Side-chain edits to a minibinder against a Prochlorococcus marinus phosphatase

The binder covers a mixed surface on a protein-tyrosine phosphatase family protein from Prochlorococcus marinus, where basic side chains lie beside exposed loops and nonpolar patches. All structures and outcomes here come from computation, and no affinity has been measured.

Target sequence: MKKFKSQRSFNIDWILVNELAIGRAPKYEQDFLKMRDEGIVSVLSLCREDEAEFPTQMRDLFRCERFILPDHKSGRIPSIEELNQAISLLAELKKNGPIFVHCIAAMERSPLVCMAWLIKEHNLKPQQSLDYMMQIHPGTNPLAEQFELLHEIKY

Starting 94-residue binder: MSSDFLKSRLDLFLSKLKDKFQKLKETFLSLDDDTSKEEFDKEIREAAEEFLEKRMNKEPVYANFDEDEFEYAADFLVKQFKQYLKELKKEKKQ

Modelled complex:
């Protein structure tokens, strides 16, 4: 039998300690409890509802918000306006304490949003944000055109 | 940073596939524009799956995907590999 499902790991990578974390879509009680135990209070999902729901237990533990971004299957990249809106929502959620941002596999959408946050809020250049993300979250793997979008972010 | 820089970053990232990536790169660059790529598509999917399988047991960020996560990530990597290889082919024809 393949190892799928029975031994699934759920990892939380702190991009900014006690402020911003990234990971895969949480699915199971053990994921939610790990997020709680690490101090996460809010969740931003970049997924459609049919990709990743917010079960009742998750809504009881966290303030859950959704802002859908296109992925590689969508036939387009996010607009700069969508990216700025995701950043604005992160800023609002950050007022409540540490945030977990996710997509499905934490390879394209959520790393892009984290890089955009680092550029806008911490004055990094796009390449610096990518280098930083790849140290902390080696799954970081934006599409070339997604990465080029980061150059449009205003400080 | 230019799109060439992004390709350099992707090439460095993809070099972690080592022998499989080099074979795919050589095969893709040698294909004529009129040649069918169906067998190549199977090989590139296999390389993406091998990349993930090798990392699922060694790196926490990839550790023990469930089946849906694995299929999603593999599909994404195939798209990235194809995009990168197409850019290399354009550059070689110049």
């Amino acid at each position: 039998m393949k190892k799928f499902k029975s031994q699934r790991s759920f990892n939380i990578d702190w991009i900014l300690v006690n402020e911003l974390a990234i990971g895969r879509a949480p699915k199971y009680e053990q994921d939610f409890l790990k997020m709680r135990d690490e101090g996460i209070v809010s969740v931003l999902s970049l997924c459609r509802e049919d990709e990743a729901e917010f079960p009742t237990q998750m809504r009881d533990l966290f303030r859950c918000e959704r802002f859908i971004l296109p992925d590689h299957k969508s036939g387009r990249i996010p607009s700069i306006e969508e990216l700025n809106q995701a950043i604005s929502l992160l800023a609002e959620l950050k007022k409540n304490g540490p945030i977990f941002v996710h997509c499905i596999a934490a390879m394209e959408r959520s790393p892009l949003v984290c890089m955009a946050w680092l550029i806008k809020e911490h004055n990094l250049k796009p390449q610096q944000s990518l280098d930083y993300m790849m140290q902390i979250h080696p799954g970081t793997n934006p599409l070339a055109e997604q990465f080029e979008l980061l150059h449009e972010i205003k400080y | 940073m230019s799109s060439d820089f992004l390709k350099s970053r992707l090439d460095l990232f993809l070099s972690k596939l080592k022998d499989k990536f080099q074979k795919l790169k050589e095969t893709f660059l040698s294909l004529d524009d009129d040649t069918s790529k169906e067998e190549f598509d199977k090989e590139i999917r296999e390389a993406a799956e091998e990349f993930l399988e090798k990392r699922m047991n060694k790196e926490p960020v990839y550790a023990n995907f469930d089946e849906d996560e694995f299929e999603y990530a593999a599909d994404f990597l195939v798209k990235q590999f194809k995009q990168y290889l197409k850019e290399l082919k354009k550059e070689k024809k110049q």

The starting design meets the target mainly through helix 4 and the preceding loop, and is initially the current lead. Each mutant is made from the current lead and compared with it. Residues belong to the binder unless marked as the target's.

With M56L+F76W, predicted binding is weaker, and no reliable pose emerges. In the current lead, M56 in helix 3 rests on target F4, and F76 in helix 4 sits among target H72, M107, E108, N141 and L143. Tryptophan may be too bulky there, though either edit could be responsible.

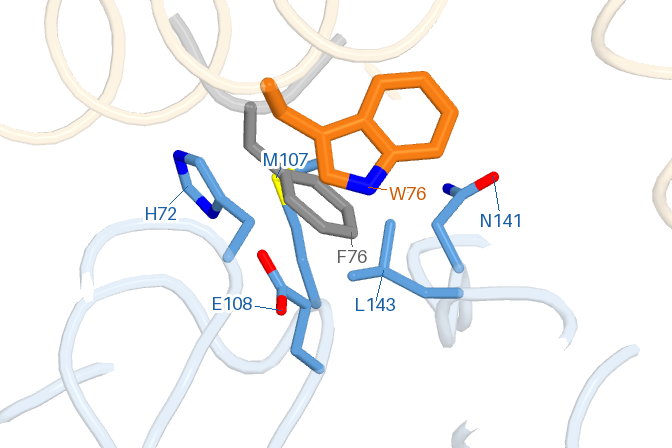
F76W beside target H72, M107 and L143, with the old side chain gray, the new one orange and target residues blue. These views use one predicted model apiece and draw its polar contacts as dashes; the text goes by what most predictions agree on, which may be fewer bonds.

R9K+V61Q is predicted to boost binding. In helix 1, R9 only grazes target M134, whereas K9 hydrogen-bonds to target N141 and the P142 backbone. Loop residue 61 moves from target P138 to N11, forming a backbone hydrogen bond. These polar contacts plausibly help, and both edits are carried forward.

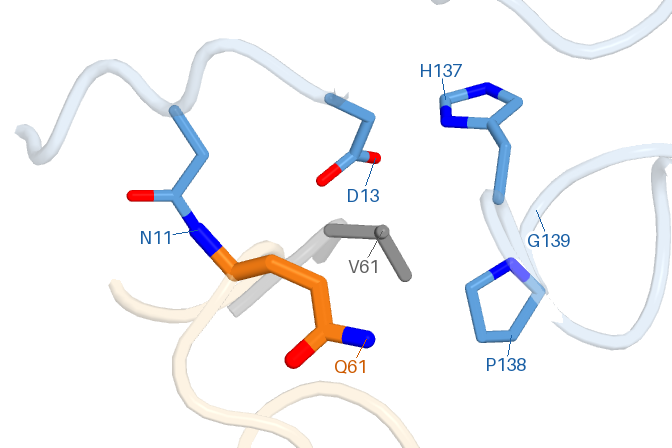
V61Q near target N11 and P138.

For F65R+F76K, predicted binding is far weaker, with no dependable pose. Loop residue F65 normally lies against target R24, which an arginine could repel, while lysine at 76 removes the ring from a partly nonpolar site.

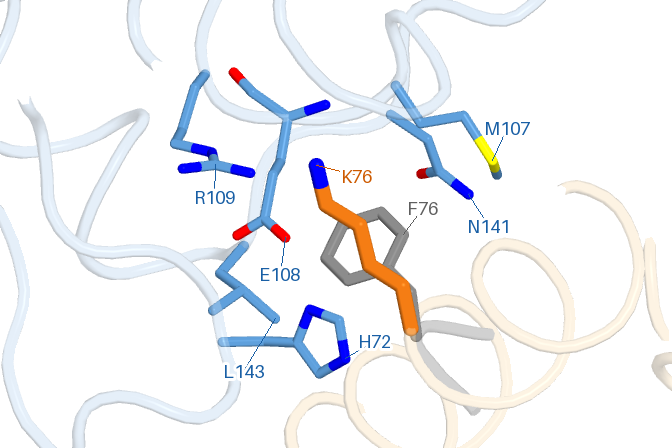
F76K among target H72, M107 and L143.

Y62T+A73Q is predicted to diminish binding sharply, and the complex cannot be placed reliably. Threonine probably cannot reach as far as loop residue Y62, which contacts target G139 and hydrogen-bonds to its backbone. In helix 4, glutamine adds bulk where A73 skims target A105 and M107.

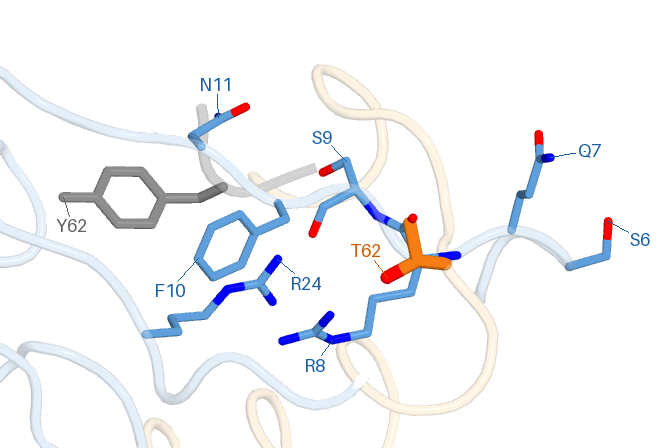
Y62T near target S9, N11 and R24.

Predicted binding is also much weaker for F5W+F65D+D66Y+K79N, which has no trustworthy pose. The edits alter F5 in helix 1, seated on target L130, A144 and F147, and remove the F65 ring. They also replace loop residue D66, salt-bridged to target R8 and K27, and shorten K79 in helix 4, beside target H72. No single cause can be identified.

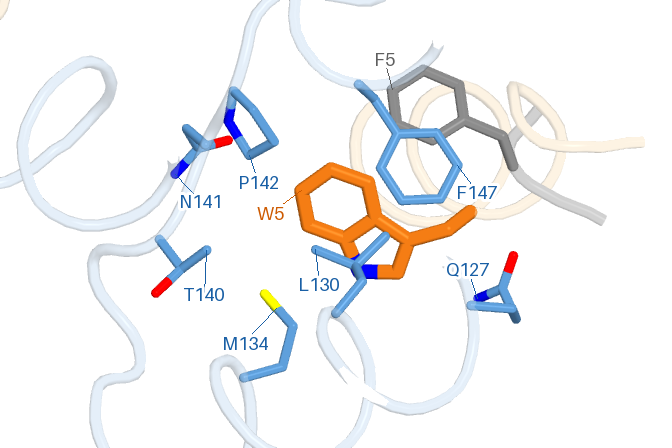
F5W near target L130, M134 and F147.

D4T+F5R makes predicted binding weaker. In helix 1, residue 4 loses its contact with target Q127. R5 forms a salt bridge with target D131 but leaves the nonpolar patch that F5 covers, apparently a poor exchange.

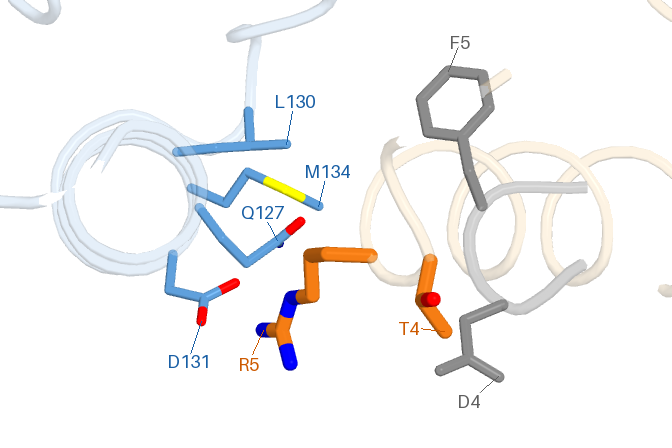
D4T+F5R near target Q127, L130 and D131.

F65Y+F76L is predicted to diminish binding. Residue 65 shifts from target R24 to M107. L76 keeps most of phenylalanine's neighbors but loses target N141, suggesting that leucine fills the site less completely.

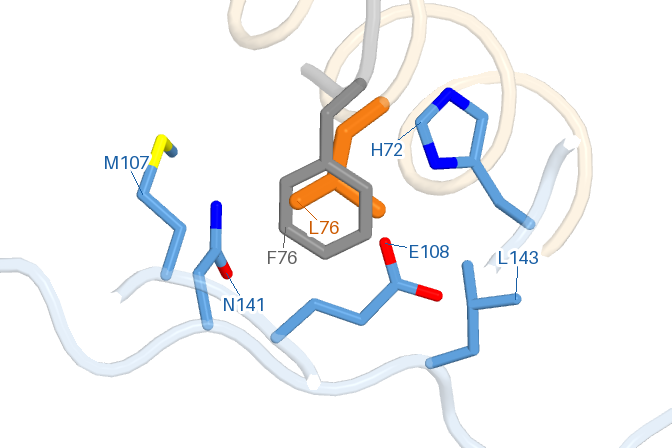
F76L near target H72, M107 and N141.

E53Q+A73G leaves predicted binding essentially unchanged, and neither edit is kept. Residue 53 in helix 3 only brushes the target's N-terminus before and after, and G73, like alanine, scarcely meets target M107. Such marginal contacts seem to contribute little.

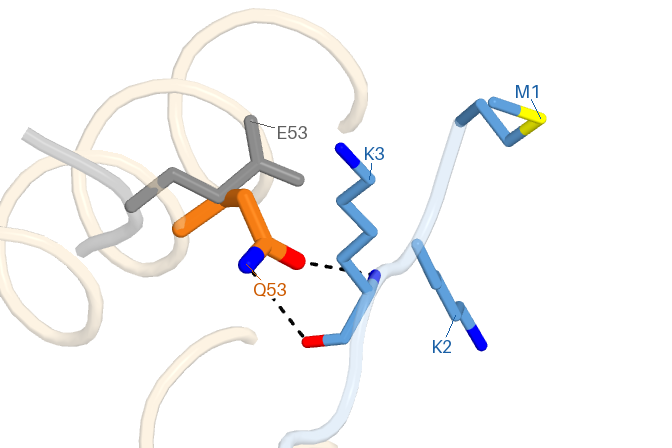
E53Q near target M1, K2 and K3.

With P60Y+Y72T, predicted binding is far weaker and the pose is uncertain. Loop residue P60 has little target contact, but Y72 in helix 4 hydrogen-bonds to target D71 and R109 and lies against target H72, K73, I104 and A105. Threonine lacks both the ring and the reach, making it the likelier cause.

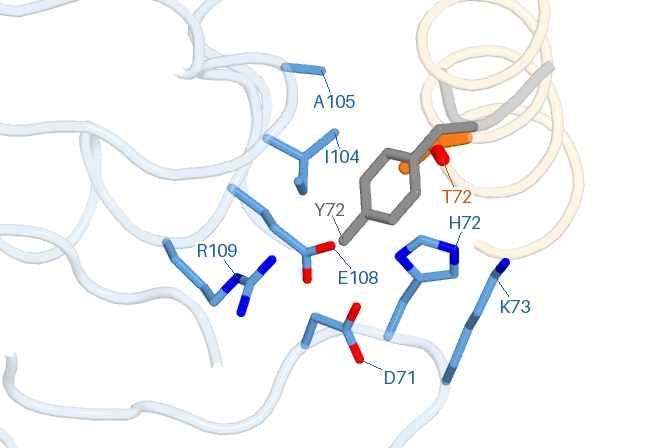
Y72T near target D71, H72 and R109.

L12A+E69R is predicted to diminish binding greatly, again without a credible pose. L12 in helix 1 is only lightly engaged with target M134 and N141. E69 in helix 4 forms salt bridges with target R8 and R24, so reversing its charge probably turns attraction into repulsion.

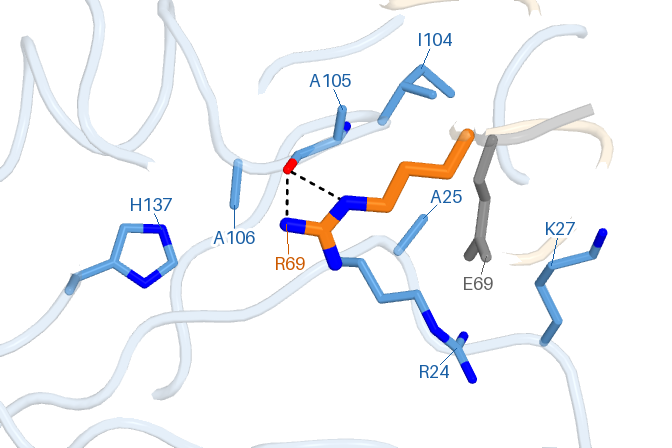
E69R near target R24 and K27.

F5I+Q80F gives much weaker predicted binding and no reliable placement. Isoleucine may cover target L130, A144 and F147 less well than F5 does. In helix 4, phenylalanine cannot reproduce the hydrogen bonds from Q80 to target N141 and the P142 backbone.

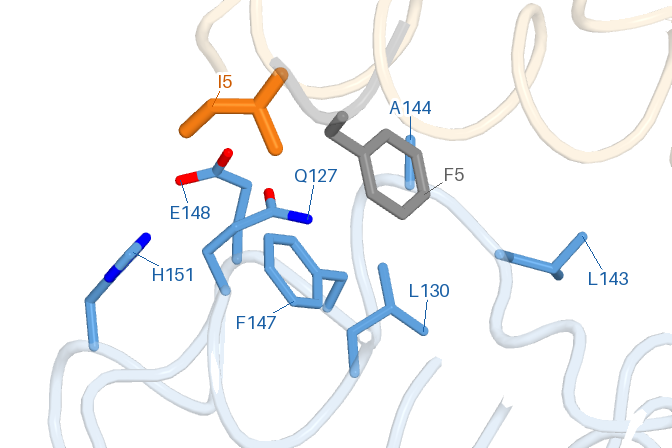
F5I near target L130, A144 and F147.

For F76Y+K79F, predicted binding is stronger. Y76 retains all the neighbors of F76 and adds hydrogen bonds to the target backbone at N141 and L143, a natural role for its hydroxyl. F79 gives up lysine's hydrogen bond to the target H72 backbone but spans target H72 and L143. Either gain could matter, and both edits enter the current lead.

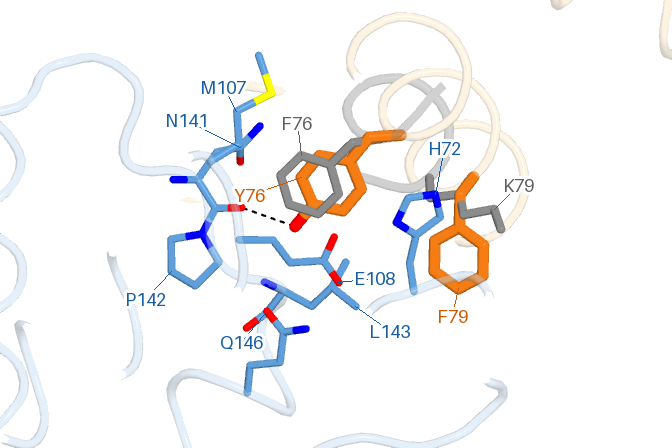
F76Y+K79F near target H72, N141 and L143.

Q61R+A63P+E67T+Q80S is predicted to boost binding. While still touching target P138, residue 61 gains hydrogen bonds to target N11 and the backbone of Q135 and I136. P63 loses alanine's backbone hydrogen bond to target R24 but may stiffen the loop. In helix 4, residue 67 lets go of target F4, and S80 preserves the hydrogen bond to target N141. All four edits are retained.

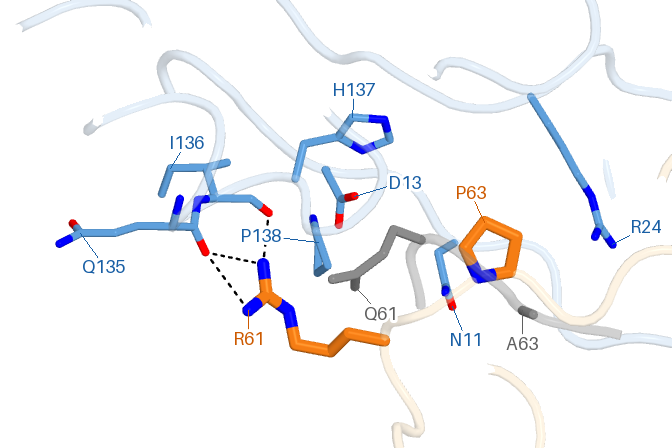
Q61R+A63P near target N11, R24 and I136.

Predicted binding is far weaker with E59K+A73Q. Loop residue 59 loses its faint contact with target P138, while Q73 presses on target A105 and M107, where alanine hardly reaches. R55 and R61 lose their hold on target P138. Both mutants containing Q73 fare badly, hinting at crowding, although neither isolates it.

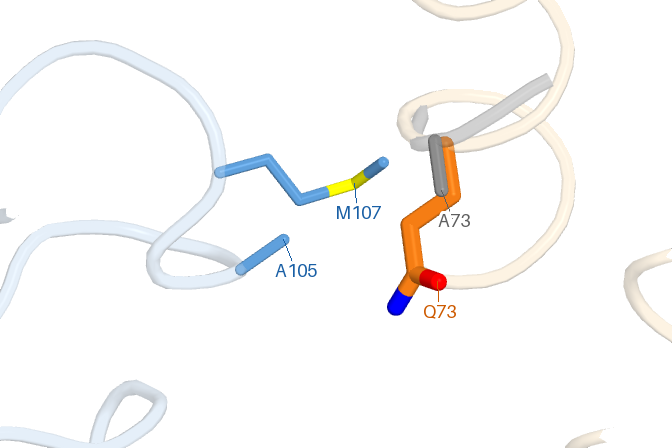
A73Q beside target A105 and M107.

D4E+Q83D makes predicted binding stronger, and both edits are kept. E4 touches target Q127 as D4 does. In helix 4, D83 keeps glutamine's contact with target L143 and its hydrogen bond to the target A144 backbone, but loses one to target E145. N64 gains a backbone hydrogen bond with target S9, yet the edited residues' contacts do not explain the improvement.

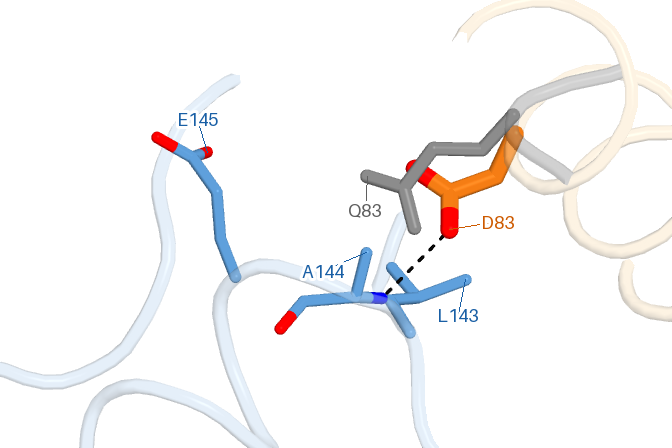
Q83D near target L143, A144 and E145.

L12I+Y76F+L77D+D83S is predicted to diminish binding strongly. I12 stays on target M134, but F76 loses the hydrogen bond to the target N141 backbone. In helix 4, D77 replaces leucine's packing on target M107 with a barely engaged charge, and S83 largely withdraws from target L143 and A144. These losses may add up.

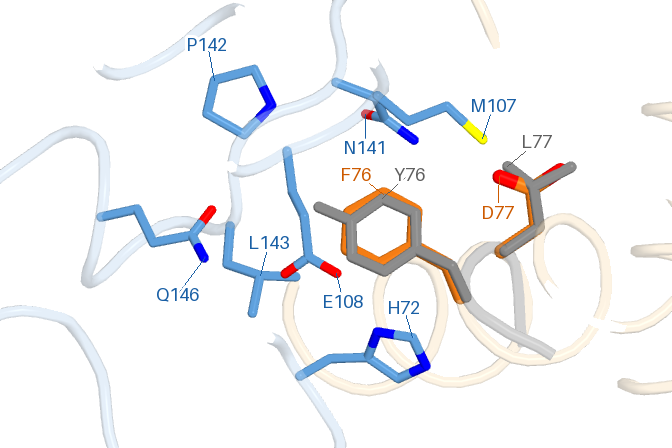
Y76F+L77D near target M107, N141 and L143.

With R61Q+P63A, predicted binding is weaker. R61 hydrogen-bonds to target N11 and I136 and forms a salt bridge with target D13, whereas Q61 holds no lasting contact. Residue 63 stays marginal, and R55 and Y62 lose target P138. This reversal supports the R61 and P63 pair, with arginine the more evident contributor.

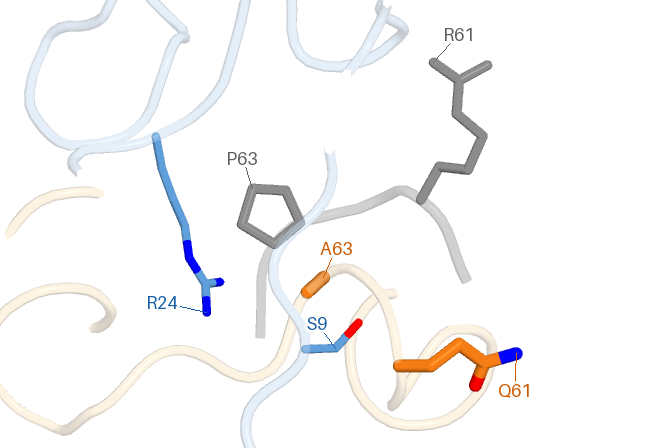
R61Q+P63A near target S9 and R24.

The best design overall is the D4E+Q83D mutant, which differs from the start by D4E+R9K+V61R+A63P+E67T+F76Y+K79F+Q80S+Q83D. Its predicted binding is far stronger than the starting design's, and its interface is modelled with confidence.

Final sequence: MSSEFLKSKLDLFLSKLKDKFQKLKETFLSLDDDTSKEEFDKEIREAAEEFLEKRMNKEPRYPNFDTDEFEYAADYLVFSFKDYLKELKKEKKQ

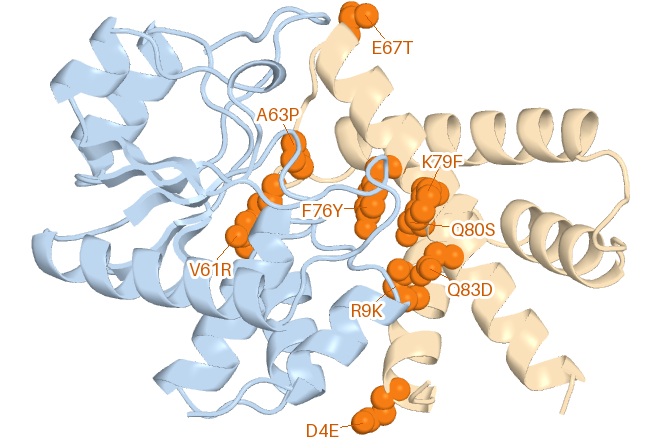
The whole final complex, with the target pale blue, the binder pale orange and side chains that differ from the start as orange spheres.

Because edits come in groups, preferences at single positions remain inferences. The predictions favor an aromatic face on helix 4, with Y72 reaching target D71 and R109, Y76 bonding to the target N141 backbone, and F79 spanning target H72 and L143. Around it they favor a small residue at 73, leucine at 77 against target M107, and polar S80 and D83 along target residues 141 to 144. In helix 1, F5 suits the nonpolar patch at target L130, A144 and F147, and K9 bonds to target N141. Acidic D66 and E69 complement target R8, R24 and K27, while the loop offers R61 to target D13 and the rings of Y62 and F65 to target P138 and R24.

The predictions argue against positive charge at 65 or 69, trading the rings at 5, 62, 72 or 76 for nonaromatic side chains, and enlarging 5 or 76 to tryptophan. They also disfavor glutamine at 73, aspartate at 77 and phenylalanine at 80.